The target is a phage gp6-like head-tail connector protein from Bacillus: MLEEVKRYLRIDGDEEDQDIESFINTAKQDLIDAGVNENRLVTDLGKTAIKIIVGSLYDGEESKLSKTLLNIITKLKYCGEAP

The starting binder is an antibody Fv: VH: DVQLQESGPSLVKPSQTLSLTCSVTGDSVTSNFWSWIRKFPGNRLEYMGYVTRDGVTFYNPSLKSRISITRDTSKNQYYLDLNSVTTEDTATYYCANFNGYYWGQGTLVTVSA VL: DIVLTQSPATLSVTPGNSVSLSCRASQSVEQLLHWYQQKSHESPRLLIKFATILLSGIPSRFSGSGSGTDFTLSINSVETEDFGMYFCQQDYVLPVTFGGGTKLEIK

This is the structural model for those sequences.
């Protein structure tokens, strides 16, 4: 996951690896707290959600109102079907 | 650590409601996704449904609203109700967490007149 | 519903020999394919998560491979305690489904 996130953020080198891992763990926990089952974090959609959240944490932005992220979270909670 | 135990009747008459209890120890019933699974004669497994940490339920469409899964946080238990049973509902019923790490021992329920 | 087709239905093996069990999904489940063992009069026991991840406490002679639609459970040098039913299960698309199982029995 670390290397996938670094590619997503276009980060070279290893200087920020510990911080990025902390952001990844935060993103995973945020999704779990939102009601996503942990198994879904390994799916392509789950990884996309993690990358979006880590990008916001890395840039110092609070993008919790993103329509894209909220739609992905809904799909993760209900296997792609809205409630 | 986490332990699950099914309880309830072993014999149910056709048209009645099958009601089972899963007692959870070592974890809170609100801290996991909890499910019911059954095994028919002939070794076929069916995933019946589950309840999320926040109380949202999902039911297998094959059960067509005959199924209800509920929780009681004060007793740390969750329940299966299956309405209008027939002999085809004869199976061993298991409680388990959704991700499959913890299973009860199973209880055989026979539906017979 | 995603149909998981397991083959063979029954596999007879002499202890010490190696076997492979097949699970085929009717559409991609990515890596959300899990393997269970169930012995007579026992509850299912999770062996492998996410197609390839061996759970703690499961003997290293068990391994899993595949992604998408074609999955294999391998047992290197089968032991007498390995006989029983083996099921694959997916939780990628609801409803959660199981394969029909493979019975591993002594030859």

The site spans target residues I32 to D44 and K77 to E81, partly helix and partly loop. Binder residues are labelled VH or VL and numbered sequentially along each chain; unlabelled residues belong to the target. All structures and outcomes here come from computational prediction, not from measurement.

## VL E30Y and L94I

What happens when the starting design takes VL E30Y and VL L94I?

The mutant is predicted to destabilize the complex greatly. VL E30, in CDR-L1, lies against T43 and D44 and hydrogen-bonds to the D44 backbone, while VL L94, in CDR-L3, touches C79. Removing a negative charge beside D44 looks attractive, but the mutant has no reliable placement, so neither mutation can be singled out.

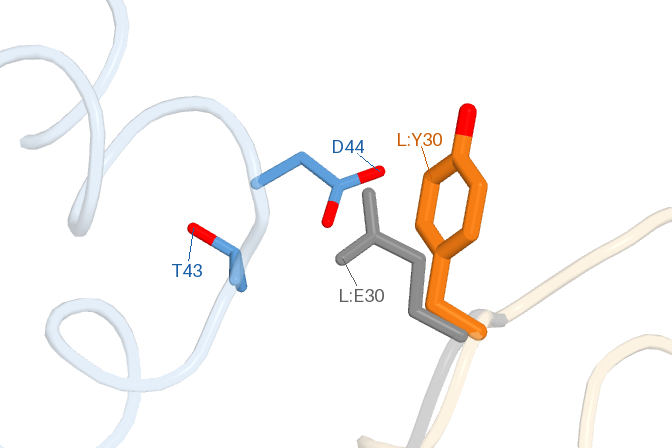
VL E30Y overlaid on the earlier pose near T43 and D44, with the old side chain gray, the new one orange and target residues blue. Dashes in these pictures mark polar contacts in a single prediction; only those that persist from model to model count as bonds in the text.

## VH N99I and VL D91Y

How do VH N99I and VL D91Y fare?

A large destabilization is predicted. VH N99, in CDR-H3, hydrogen-bonds to N37, E38 and N39, and VL D91, in CDR-L3, to N39. The mutant's pose is uncertain, but isoleucine cannot form side-chain hydrogen bonds and tyrosine is much larger than aspartate, so this polar network probably suffers.

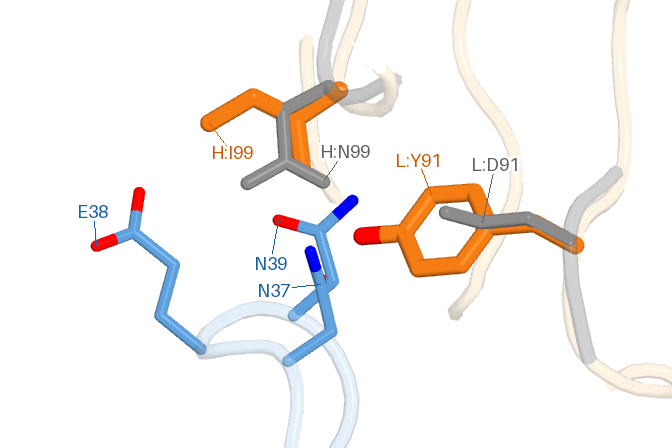
VH N99I and VL D91Y overlaid on the earlier pose beside N37, E38 and N39.

## VH F33W and VL L32F

What do the larger rings of VH F33W and VL L32F do?

They are predicted to destabilize the complex severely. VH F33, in CDR-H1, rests on N37, and VL L32, in CDR-L1, on T43. Crowding is possible, though no dependable structure emerges to show it.

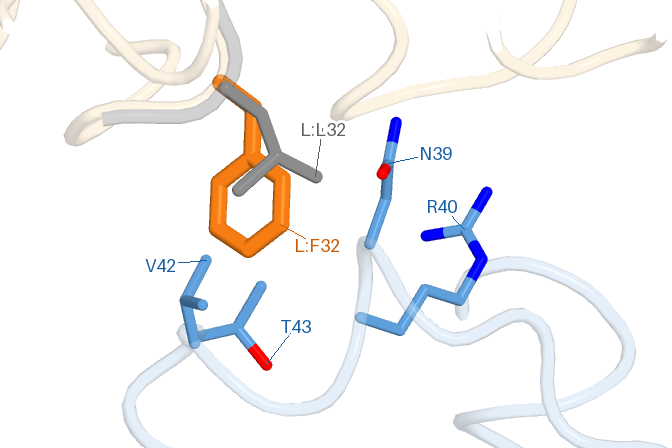
VL L32F overlaid on the earlier pose near N39, R40, V42 and T43.

## VL E30I and Y92L

What follows from VL E30I with VL Y92L?

The predicted complex is far less stable. Both original residues touch T43, and VL Y92, in CDR-L3, also bonds to R40 through its backbone. Aliphatic side chains may fit this polar edge poorly, but the new contacts cannot be established.

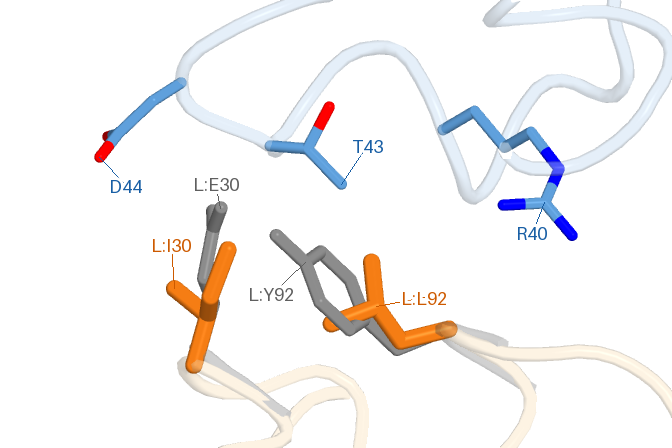
VL E30I and VL Y92L overlaid on the earlier pose by R40, T43 and D44.

## VH F98Y and VL V96F

How does the complex respond to VH F98Y and VL V96F?

The pair is predicted to stabilize it, and this mutant becomes the running best. VH Y98, in CDR-H3, keeps the contact with N37. In CDR-L3, VL F96 reaches C79, where valine made no consistent contact, plausibly burying more nonpolar surface. VH Y101 gains a hydrogen bond to E38, while VH N99 loses its bond to E38 and VH R53 its bond to the V36 backbone. Both mutations carry forward, their separate effects unknown.

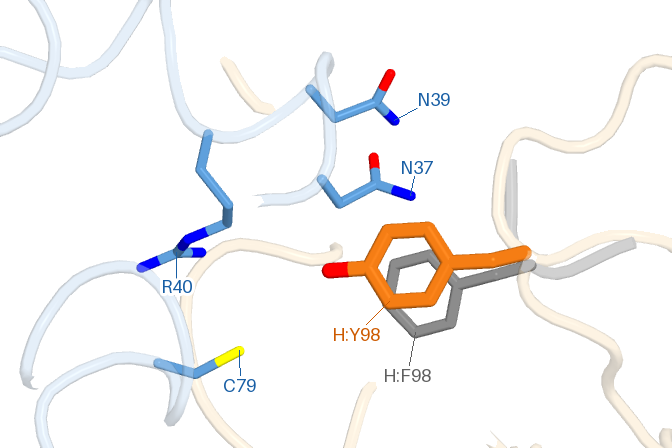
VH F98Y with N37, N39, R40 and C79.

## VH Y98F and VL L94T

What if the running best takes VH Y98F and VL L94T?

Predicted stability drops sharply. The restored phenylalanine touches N37 and C79, but the shorter VL T94 only grazes Y78, C79 and E81. VH Y101 loses its bond to E38 and VL K49 its bond to N39, despite new contacts from VH D54 to K77 and VH V56 to Y78. With two mutations, this does not isolate the tyrosine hydroxyl.

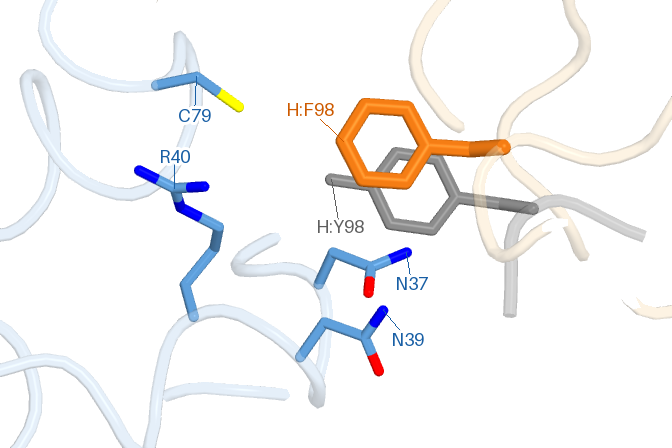
VH Y98F with N37, N39, R40 and C79.

## VH F33L, VL K49N and F50M

What is the effect of VH F33L, VL K49N and VL F50M?

Together they are predicted to destabilize the complex strongly. VL N49, in the framework, still bonds to N39, and VL M50, in CDR-L2, still covers N39 and V42. VH L33, however, no longer holds N37, and hydrogen bonds from VH to N39, E38 and the I32 backbone disappear. The loss may therefore lie mainly with VH.

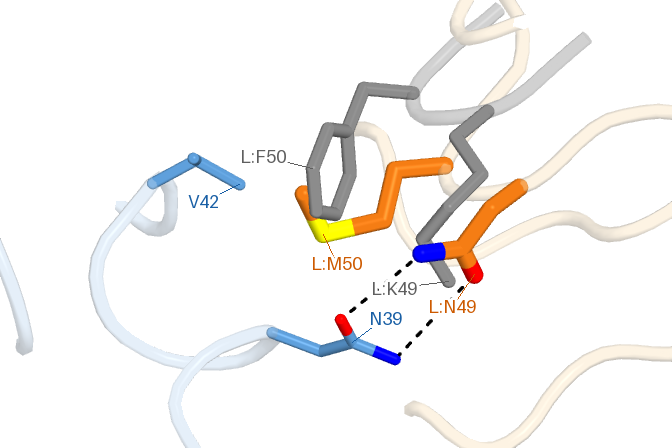
VL F50M and VL K49N beside N39 and V42.

## VH Y98T, N99S and VL Y92E

Where do VH Y98T, VH N99S and VL Y92E lead?

They lead to a much less stable predicted complex. VL E92 adds a salt bridge to R40 but gives up the tyrosine's contact with T43. VH T98 scarcely reaches N37, and VH S99 bonds to E38 instead of N37 and N39. Even with another salt bridge, from VH R53 to D33, charge pairing apparently cannot replace the hold on these asparagines.

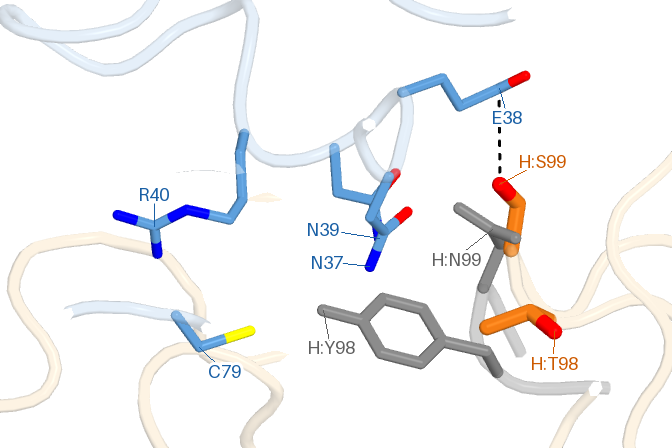
VH N99S and VH Y98T with N37, E38, N39, R40 and C79.

## VH F33L, Y50L and VL L94I

How does a mutant with VH F33L, VH Y50L and VL L94I compare?

It is predicted to destabilize the complex by a wide margin. The original residues touch N37, brush C79 and lie against C79, respectively. Losing two rings and shifting a side-chain branch may spoil the fit, but the binding arrangement is unresolved.

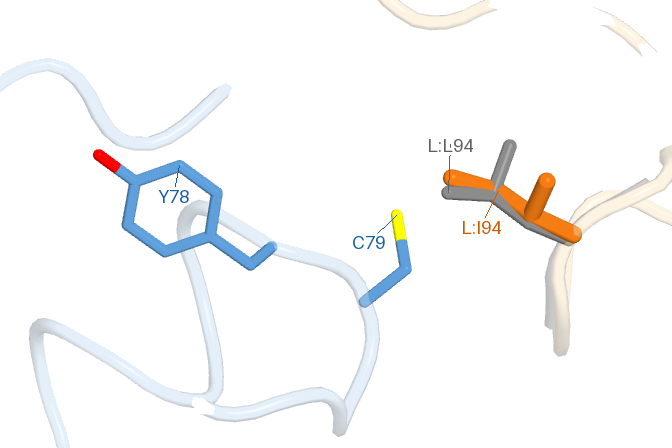
VL L94I overlaid on the earlier pose near Y78 and C79.

## VH Y50F, VL L32K and F96N

What comes of VH Y50F, VL L32K and VL F96N?

A steep loss of stability is predicted. VH Y50, in CDR-H2, has little target contact, but VL L32 covers V42 and T43, and VL F96 covers C79. Putting polar groups at these packing positions is a plausible cause, with no trustworthy pose to confirm it.

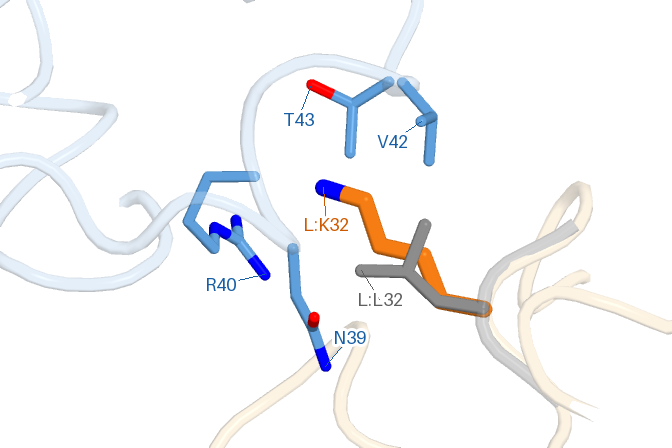
VL L32K overlaid on the earlier pose near N39, R40, V42 and T43.

## VH F33Y, Y101I and VL F50L

What changes with VH F33Y, VH Y101I and VL F50L?

The mutant is predicted to destabilize the complex, though not drastically. VH Y33 trades packing on N37 for a bond to the G35 backbone, and VH I101 drops the CDR-H3 tyrosine's bond to E38. VL L50 still touches N39 and V42, but VL K49 and VL D91 lose their bonds to N39, which may contribute.

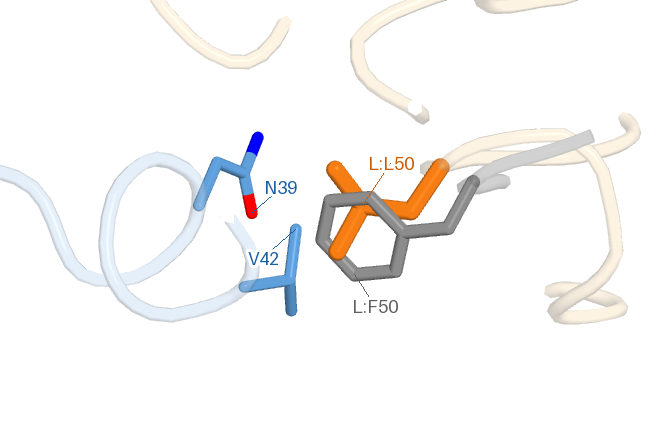
VL F50L beside N39 and V42.

## VH F58V and VL E30K

What results from VH F58V and VL E30K?

The prediction is a major destabilization. VH F58, in CDR-H2, sits against Y78, which valine may be too short to reach. Lysine could complement D44, but lacks the glutamate's ability to accept a backbone hydrogen bond. Both explanations are tentative, since the mutant cannot be placed reliably.

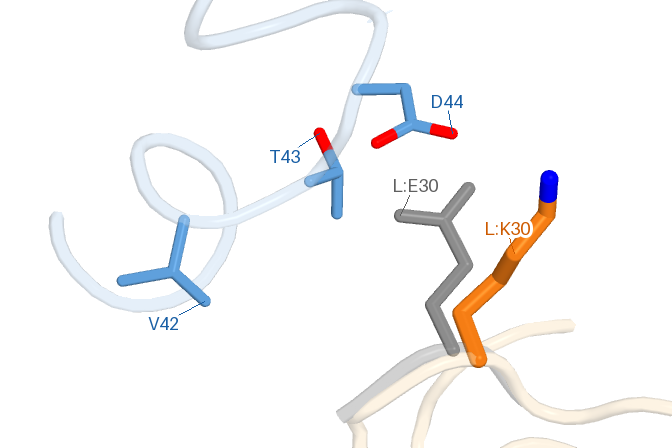
VL E30K overlaid on the earlier pose near V42, T43 and D44.

## VL D91G and L94Q

How do VL D91G and VL L94Q affect the complex?

They are predicted to destabilize it greatly. VL Q94 keeps the contact with C79, but VL G91 loses the aspartate's bond to N39 and its backbone bond to R40, and VL Y92 leaves T43. A more flexible CDR-L3 may be responsible. New contacts from VH to K77, Y78 and N39 do not compensate.

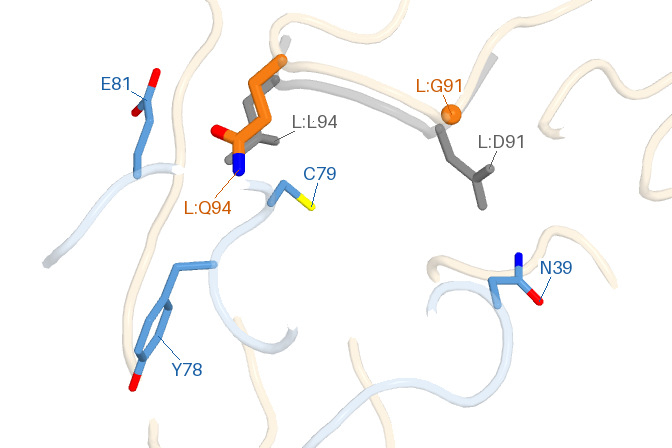
VL L94Q and VL D91G with N39, Y78, C79 and E81.

## VL L32P, K49F and Y92K

What about VL L32P, VL K49F and VL Y92K?

Modelled stability falls a long way, leaving no credible pose. The original residues pack on V42 and T43, bond to N39, and contact R40 and T43, respectively. Proline could distort CDR-L1, phenylalanine cannot make the lysine's hydrogen bond, and the new lysine might repel R40.

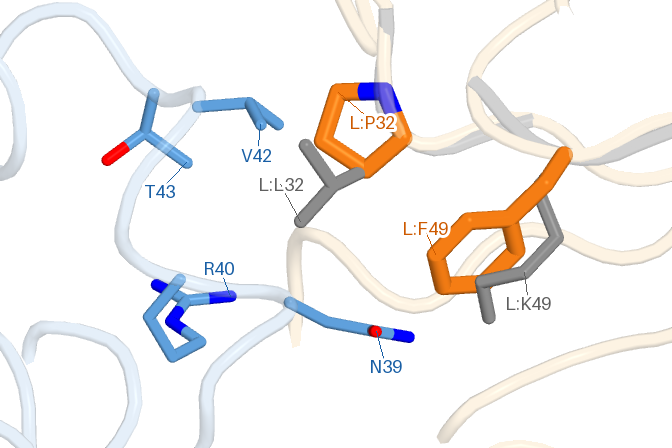
VL L32P and VL K49F overlaid on the earlier pose near N39, R40, V42 and T43.

## VH F33D, F58L and VL L94N

What do VH F33D, VH F58L and VL L94N bring?

This mutant is predicted to stabilize the complex and becomes the running best, with all three mutations kept. VH D33 replaces packing on N37 with a hydrogen bond, and VH L58 touches C79 as well as Y78. Where leucine only packed on C79, VL N94 pairs backbone to backbone with it, and also touches and bonds to E81. Short polar side chains seem to suit these exposed partners, although no mutation is isolated.

VH R53 loses its bond to the I32 backbone, and VL L32 leaves V42. VH D54 gains a salt bridge to K77 and VH V56 packs on Y78, but both contacts also appeared in destabilizing mutants, so they are not sufficient.

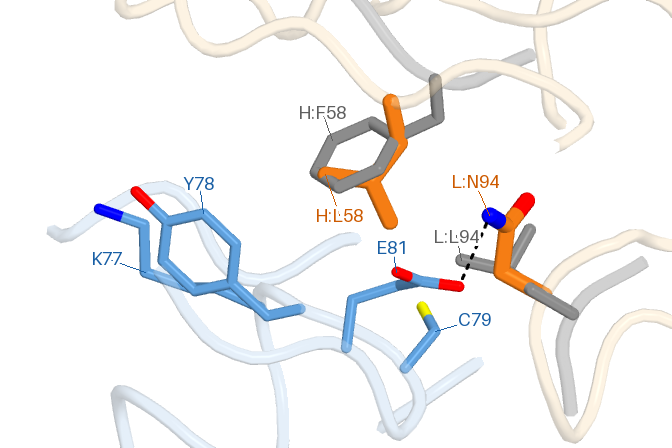
VH F58L and VL L94N with K77, Y78, C79 and E81.

## VH Y98W, Y101R and VL K49F

What happens with VH Y98W, VH Y101R and VL K49F?

The combination is predicted to destabilize the complex severely. In the running best, VH Y98 lies against N37 and N39, whereas VH Y101 and VL K49 only skim E38 and N39, respectively. Tryptophan may crowd the asparagines, but the structure is too uncertain to tell.

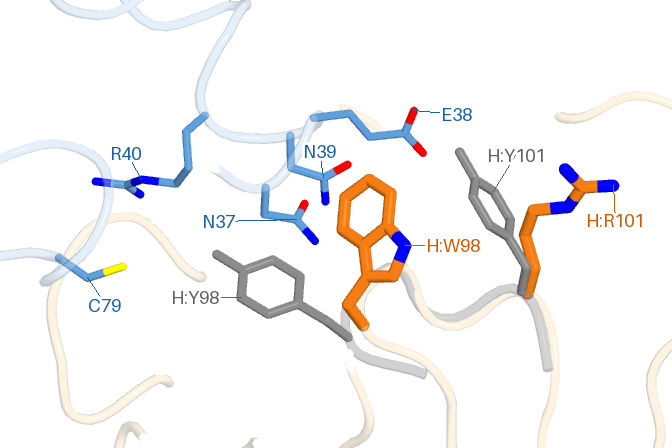
VH Y98W and VH Y101R overlaid on the earlier pose near N37, E38, N39, R40 and C79.

## What the target wants

The best design overall carries VH F33D, F58L and F98Y with VL L94N and V96F. Its interface is modelled with confidence, and the complex is predicted to be far more stable than the starting one.

Its sequence is: VH: DVQLQESGPSLVKPSQTLSLTCSVTGDSVTSNDWSWIRKFPGNRLEYMGYVTRDGVTLYNPSLKSRISITRDTSKNQYYLDLNSVTTEDTATYYCANYNGYYWGQGTLVTVSA VL: DIVLTQSPATLSVTPGNSVSLSCRASQSVEQLLHWYQQKSHESPRLLIKFATILLSGIPSRFSGSGSGTDFTLSINSVETEDFGMYFCQQDYVNPFTFGGGTKLEIK

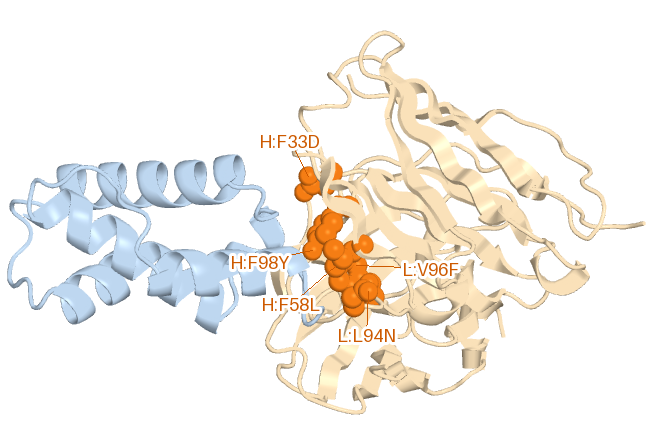
The whole final complex, with the target pale blue, the binder pale orange and side chains that differ from the start as orange spheres.

The predictions favor compact hydrogen-bonding side chains around N37 to R40, supplied by VH D33, VH N99 and VL D91, with the rings of VH Y98 and VL F50 packed alongside. At Y78 and C79 they favor nonpolar cover from VH V56, VH L58 and VL F96, flanked by VH D54 pairing with K77 and VL N94 bonding to C79 and E81. Along T43 and D44 they favor keeping VL E30, VL L32 and VL Y92, despite the glutamate's like charge with D44.

The predictions disfavor stripping the hydrogen bonds to N37 and N39, placing tryptophan at VH 33 or VH 98, and giving up existing contacts for charge complementarity alone. Because every mutant combined mutations, these preferences are firmer for the combinations than for any single position.